The target is a DUF1877 domain-containing protein from Actinacidiphila, possibly a single domain of it.

Target sequence: MSIEFTMWRISPATYAQAVAAGELGPDHVAENLRVGKEWDVLARILADGPVPVPVTGPARAVAGGEVLPEDLPDYGGTRVLSPALVREVAAQLSALGDTDIEDRYRTLDFTGSYGARNGVHTRPVEQYVAAFREVRDFYAAAAEAGDAMAVWLG

Starting binder sequence: HHHKHLTPKEQKVEELIDEILDLQEDMAVFRNNNAYYIDSLLKKVLEAGGDNEEALKKIAKKAEKIQEKLEKFEKKIAKVKKKLAKVLQ

Here is the predicted structure of the unmutated complex.
């Protein structure tokens, strides 16, 4: 029923192989993080508004990455972020504080976001601060390790 | 709260309408993200230059598979609409 967002830490070698083949192979880093229905509201919080196309800034943690052309799409297919982009996104996420997330959640208009019809944008702010912290920490750990990231909706 | 003021029939109608709207929301996410996926592939082919007929045929096949999945969404929605029509009889 619901669409969720998944992040996979992948090694630089796996990233290079995925880019070369155009698809993510069976060898994954075991560690992943899943964001529930909150993914679209969170992306808009990170963008401080509607998510631009092409996406820029810390919203790339959710909406960024390069499309893998041979991966049959589910909700837009698998996208990959290079080790360098992971480092950049991790730095941008680390520059945000809990107060930034709280203020944006309270002031932004989430009309049209996924799940808004079912009140996803009316959940306690603490859930969005917690989701932000999980994503930030996951990207920070990936950046520290020199890892890339694979992301997808499903 | 509105459950206290709805008959069982009215509650079922509301649930079925909600289900249709939820499926339509998921279908919109599917359509929009796959449109972005297709556009991204087209840009890469055009930026590479040269003879791109075979690459464009591959993209067309992917678009066909996306259309097949959109039809599955439409069938799910039609099924719920049939349930709704039955309740309203």
């Amino acid at each position: 029923m619901s669409i969720e967002f998944t992040m996979w830490r992948i090694s630089p070698a796996t990233y290079a192989q995925a880019v070369a083949a155009g698809e993510l192979g069976p060898d994954h880093v075991a560690e992943n993080l899943r964001v529930g229905k909150e993914w679209d509201v969170l992306a808009r919080i990170l963008a401080d508004g509607p998510v631009p196309v092409p996406v820029t800034g810390p919203a790339r943690a959710v909406a960024g990455g390069e499309v893998l052309p041979e991966d049959l799409p589910d909700y837009g297919g698998t996208r990959v972020l290079s080790p360098a982009l992971v480092r950049e996104v991790a730095a941008q996420l680390s520059a945000l504080g809990d107060t930034d997330i709280e203020d944006r959640y309270r002031t932004l208009d989430f009309t049209g976001s996924y799940g808004a019809r079912n009140g996803v944008h009316t959940r306690p702010v603490e859930q969005y601060v917690a989701a932000f912290r999980e994503v930030r920490d996951f990207y920070a750990a990936a950046a520290e390790a020199g890892d890339a990231m694979a992301v997808w909706l499903g | 709260h509105h459950h206290k003021h709805l008959t069982p029939k009215e509650q079922k109608v509301e649930e079925l309408i909600d289900e249709i709207l939820d499926l339509q929301e998921d279908m919109a996410v599917f359509r929009n993200n796959n449109a972005y996926y297709i556009d991204s592939l087209l840009k890469k082919v055009l930026e590479a230059g040269g003879d791109n007929e075979e690459a464009l045929k591959k993209i067309a096949k992917k678009a066909e598979k996306i259309q097949e999945k959109l039809e599955k969404f439409e069938k799910k929605i039609a099924k719920v609409k049939k349930k709704l029509a039955k309740v309203l009889q």

All structures and binding outcomes here are computational predictions, and none has been measured.

Problem: What does N34S, in the binder's first helix, do to the starting design?

Solution: It is predicted to be harmless but no better, so the start remains the working design. Binder Asn34 hydrogen-bonds to the backbone of target Asp74 and Gly76, whereas serine only grazes Gly76. A new bond from binder Asn33 to the backbone of target Tyr75 may help offset the loss.

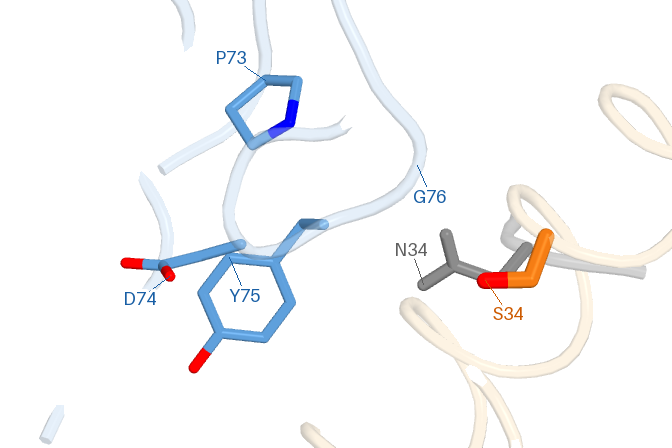
N34S, with the old side chain in gray, the new one in orange and target Pro73, Asp74, Tyr75 and Gly76 in blue. These views use one predicted model apiece and draw its polar contacts as dashes; only those that persist from model to model count as bonds in the text.

Problem: How does L41F, farther along the first helix, fare?

Solution: This design comes out far behind in the prediction, and Leu41 stays. Both side chains rest against target Pro69, so the contacts do not explain the drop. Possibly the larger, rigid ring fits this loop less well than leucine.

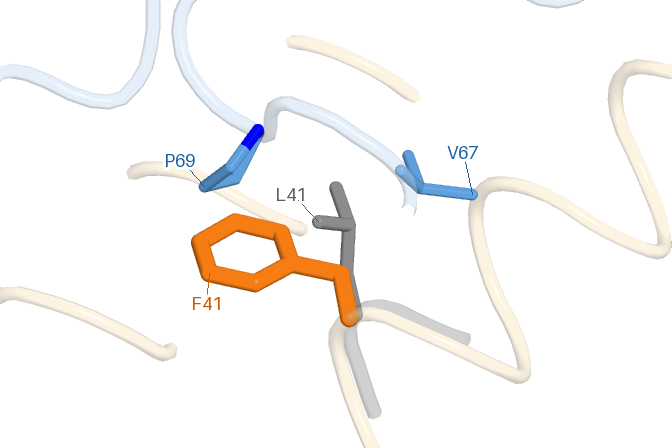
L41F beside target Val67 and Pro69.

Problem: What follows from placing a polar residue in the first helix with L21Q?

Solution: The substitution is predicted to be tolerated, without benefit, and is not kept. Like leucine, glutamine lies against target Arg117, and a backbone hydrogen bond to that residue appears. This suggests that the position need not be strictly hydrophobic.

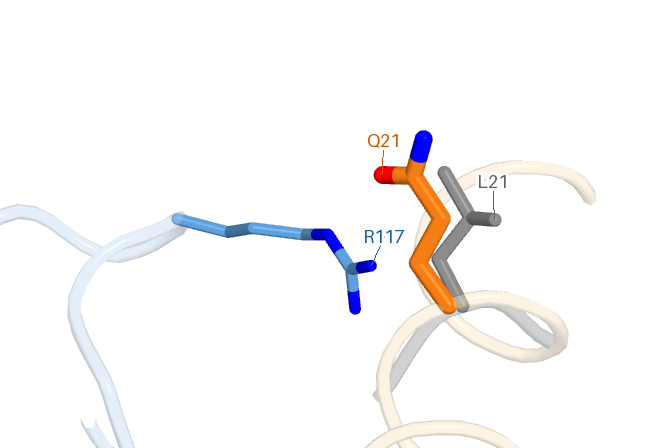
L21Q beside target Arg117.

Problem: What is the effect of adding a methyl group to the first helix with S40T?

Solution: The two designs are about level by the score, so Ser40 remains. Serine sits against target Val67, while threonine only brushes it. The extra methyl seems to find no useful hydrophobic contact.

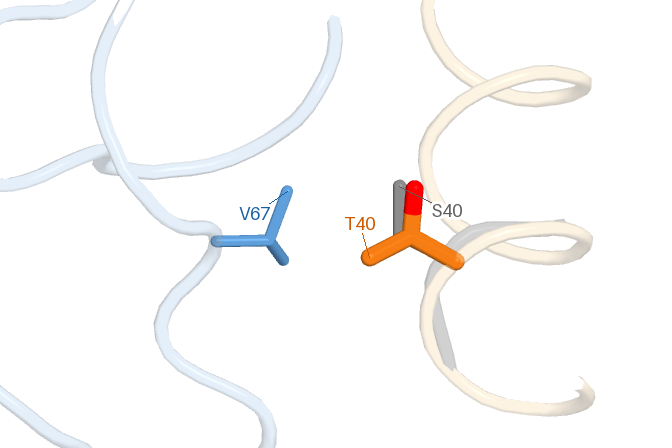
S40T next to target Val67.

Problem: What happens when D22Q removes a negative charge from the first helix?

Solution: The change is predicted to be harmless, but offers no gain and is set aside. Binder Asp22 forms a salt bridge with target Arg117 and a hydrogen bond to target Asn118. Glutamine hydrogen-bonds to both and to target Tyr114, while binder Glu25 takes up a salt bridge with Arg117, which may compensate.

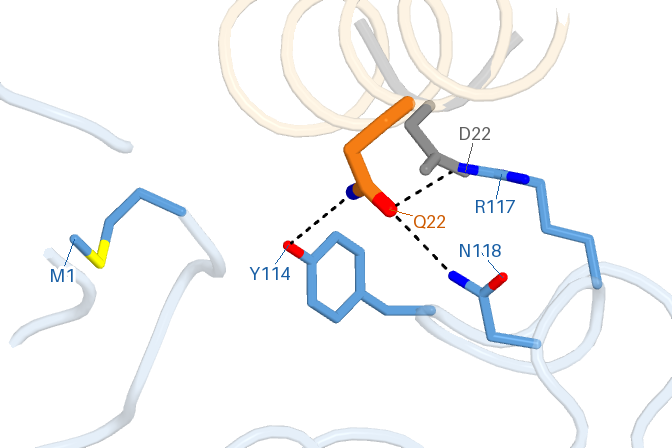
D22Q with target Met1, Tyr114, Arg117 and Asn118.

Problem: How does N34R, a long, positively charged side chain in the first helix, compare with the working design?

Solution: It is far inferior by the score and is discarded. The bonds from binder Asn34 to the backbone of target Asp74 and Gly76 vanish, and arginine finds no stable partner. Serine gives up the same bonds without penalty, so arginine's bulk or charge is the likelier cause.

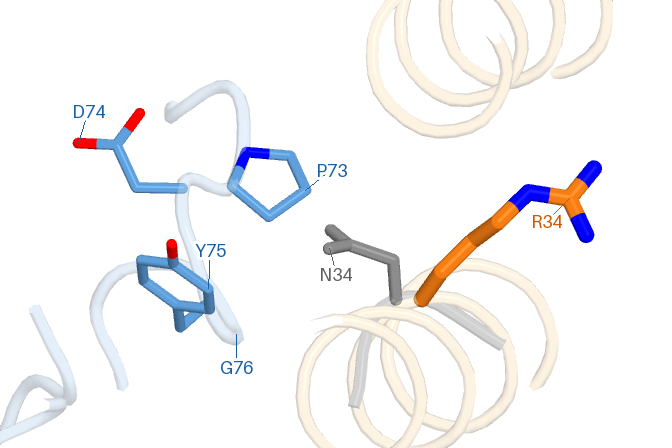
N34R alongside target Pro73, Asp74, Tyr75 and Gly76.

Problem: What comes of exchanging one ring for another in the first helix with F30H?

Solution: This is predicted to be advantageous, and it becomes the working design. Histidine keeps phenylalanine's packing against target Asp74 and Tyr75 and adds a hydrogen bond to the Tyr75 backbone. A ring with polar nitrogens plausibly suits a loop whose backbone groups are available for bonding.

The neighbors shift too. Binder Asn33 gains a bond to the same Tyr75 backbone, binder Asn34 now bonds to that of target Pro73, and binder Tyr37 trades its bonds to the target backbone for one to target Arg79.

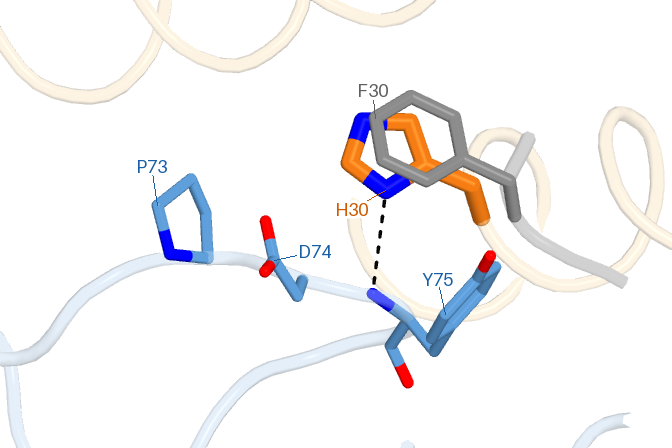
F30H with target Pro73, Asp74 and Tyr75.

Problem: With His30 in place, what does the adjacent substitution V29F do?

Solution: It is predicted to be severely damaging, and Val29 is retained. Valine nestles among target Ile3, Trp39, Tyr75 and Tyr114. The phenylalanine design yields no reliable model of the complex, so its contacts are unknown, but the ring may be too large for this hydrophobic cluster.

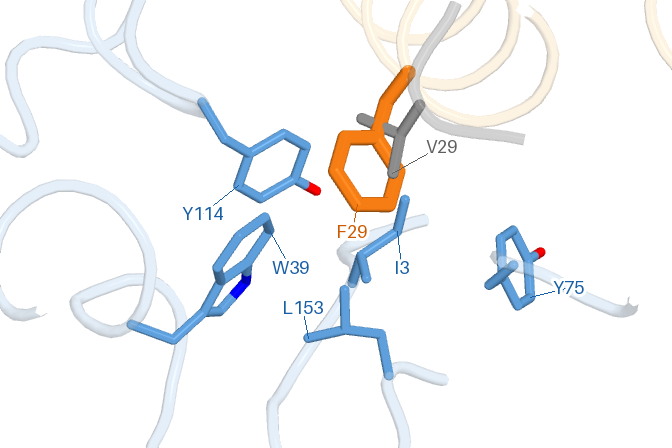
V29F with target Ile3, Trp39, Tyr75, Tyr114 and Leu153.

Problem: How does the design respond to F73Q in the binder's second helix?

Solution: It falls far behind in the prediction, so binder Phe73 stays. That ring leans on target Tyr75, whereas glutamine makes no lasting contact with the target. Binder Asn33 also loses its bond to the Tyr75 backbone. Aromatic packing on this tyrosine appears to be worth keeping.

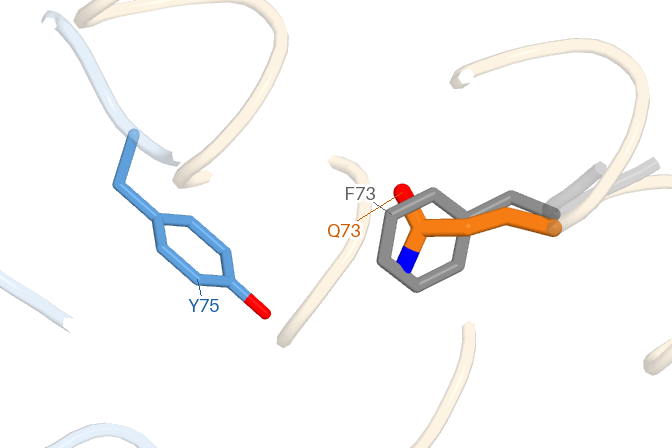
F73Q near target Tyr75.

Problem: What results from N33I, which swaps an amide for a hydrophobic group in the first helix?

Solution: The substitution is predicted to be very harmful and is dropped. Isoleucine still touches target Tyr75, but its side chain cannot make asparagine's hydrogen bond to that backbone. Binder His30 also loses its bond there and its packing against target Asp74. These polar contacts may support one another.

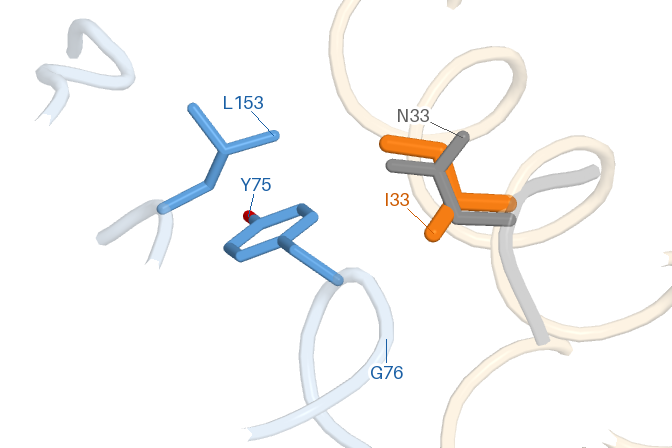
N33I beside target Tyr75, Gly76 and Leu153.

Problem: What does lengthening a first-helix amide by one carbon, with N34Q, do?

Solution: By the score, this design is far inferior, and it is not adopted. In the working design, binder Asn34 packs against target Pro73 and bonds to its backbone, while glutamine only skims it. Packing is also lost between binder Val29 and target Tyr75, and between binder Tyr37 and target Gly76. As with arginine, extra length may unsettle the fit.

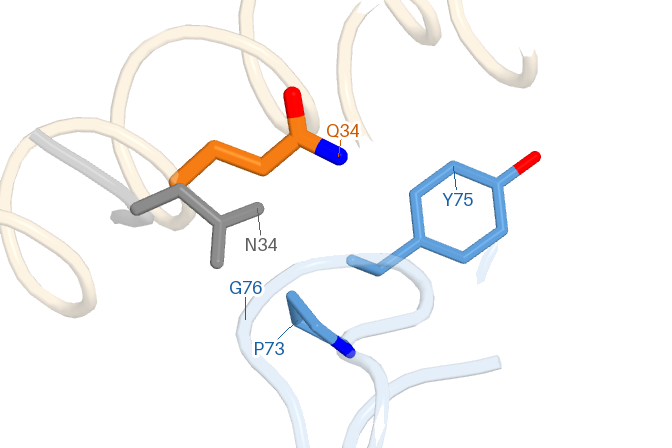
N34Q with target Pro73, Tyr75 and Gly76.

Problem: How does Y37D, an acid in place of a first-helix ring, turn out?

Solution: It is predicted to be highly damaging, and Tyr37 stays. Tyrosine lies across target Val67, Gly76 and Arg79 and hydrogen-bonds to Arg79. Aspartate keeps the Val67 contact, forms a salt bridge with Arg79 and bonds to the backbone of target Gly77. These gains apparently cannot replace the ring's broad surface, or the bonds lost from binder His30 to target Tyr75 and from binder Asn34 to target Pro73.

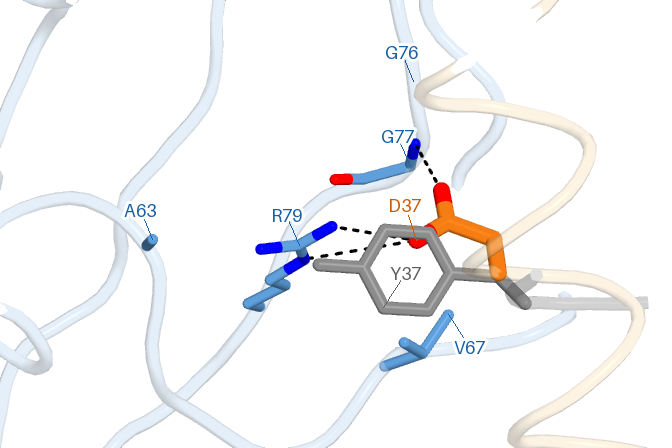
Y37D among target Val67, Gly76, Gly77 and Arg79.

Problem: What happens when K62Q removes a positive charge from the second helix?

Solution: The design comes out ahead in the prediction, and K62Q joins F30H in the working design. Lysine bonds to the backbone of target Leu68 and Asp71 and touches Pro73. Glutamine bonds to the backbone of target Pro69 and Asp71 and rests on Pro69. Meanwhile, binder Tyr37 leaves target Arg79 for the backbone of Leu68 and Pro69. An amide, able to both donate and accept hydrogen bonds, may match this loop better.

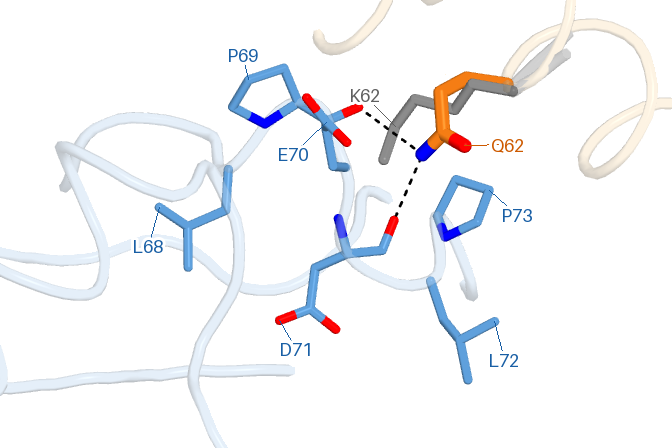
K62Q along target residues Leu68 through Pro73.

Problem: What does N34S do in a binder carrying His30 and Gln62?

Solution: Here it is predicted to be helpful, and it is carried forward. Serine gives up asparagine's bonds to the backbone of target Pro73 and Gly76 and touches them only lightly, so the contacts do not account for the gain. Since the same substitution is neutral in the starting design, its value seems to depend on the surrounding residues.

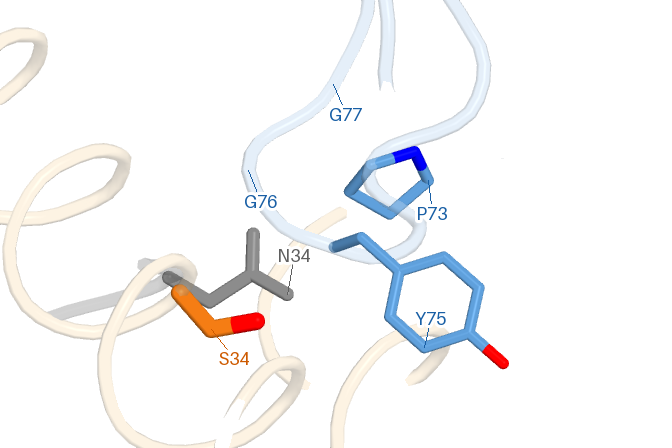
N34S with target Pro73, Tyr75, Gly76 and Gly77.

Problem: How does S34I, a branched hydrophobic residue at the same position, compare?

Solution: It is inferior by the score, and Ser34 remains. Isoleucine has no persistent target contact in place of serine's light touch on Pro73 and Gly76, and binder Asn33 and Tyr37 lose their bonds to the target backbone. Together with arginine and glutamine, this suggests that bulk here interferes with the neighbors.

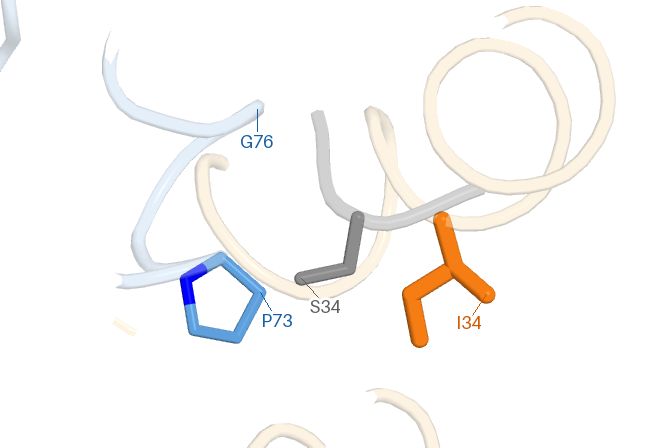
S34I near target Pro73 and Gly76.

The best design overall carries F30H, N34S and K62Q, and it comes out far ahead of the start in the prediction, with a confidently modelled interface.

Final binder sequence: HHHKHLTPKEQKVEELIDEILDLQEDMAVHRNNSAYYIDSLLKKVLEAGGDNEEALKKIAKQAEKIQEKLEKFEKKIAKVKKKLAKVLQ

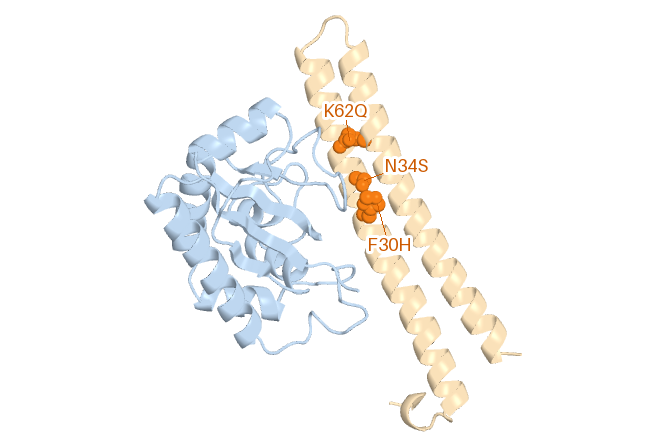
The final complex, with the target in pale blue, the binder in pale orange and the side chains changed by F30H, N34S and K62Q as orange spheres.

For this target, the predictions favor a binder that combines close packing with hydrogen bonds to the backbone of the target loop from Leu68 to Tyr75. Around target Tyr75, they favor a polar ring at binder position 30, asparagine at 33 and phenylalanine at 73. Earlier in that loop, they favor the broad ring of binder Tyr37 and the neutral amide of Gln62. Binder position 29 does best with compact valine against target Ile3, Trp39 and Tyr114, position 41 with leucine against target Pro69, and position 34 with a small residue such as serine.

Binder Asp18 and Asp22 pair with target Arg117 in the model, although glutamine is tolerated at binder position 21 or 22, as is threonine at 40. The predictions argue against phenylalanine at 29 or 41, long or bulky hydrophobic side chains at 34, isoleucine at 33, and trading the rings at 37 and 73 for smaller polar groups.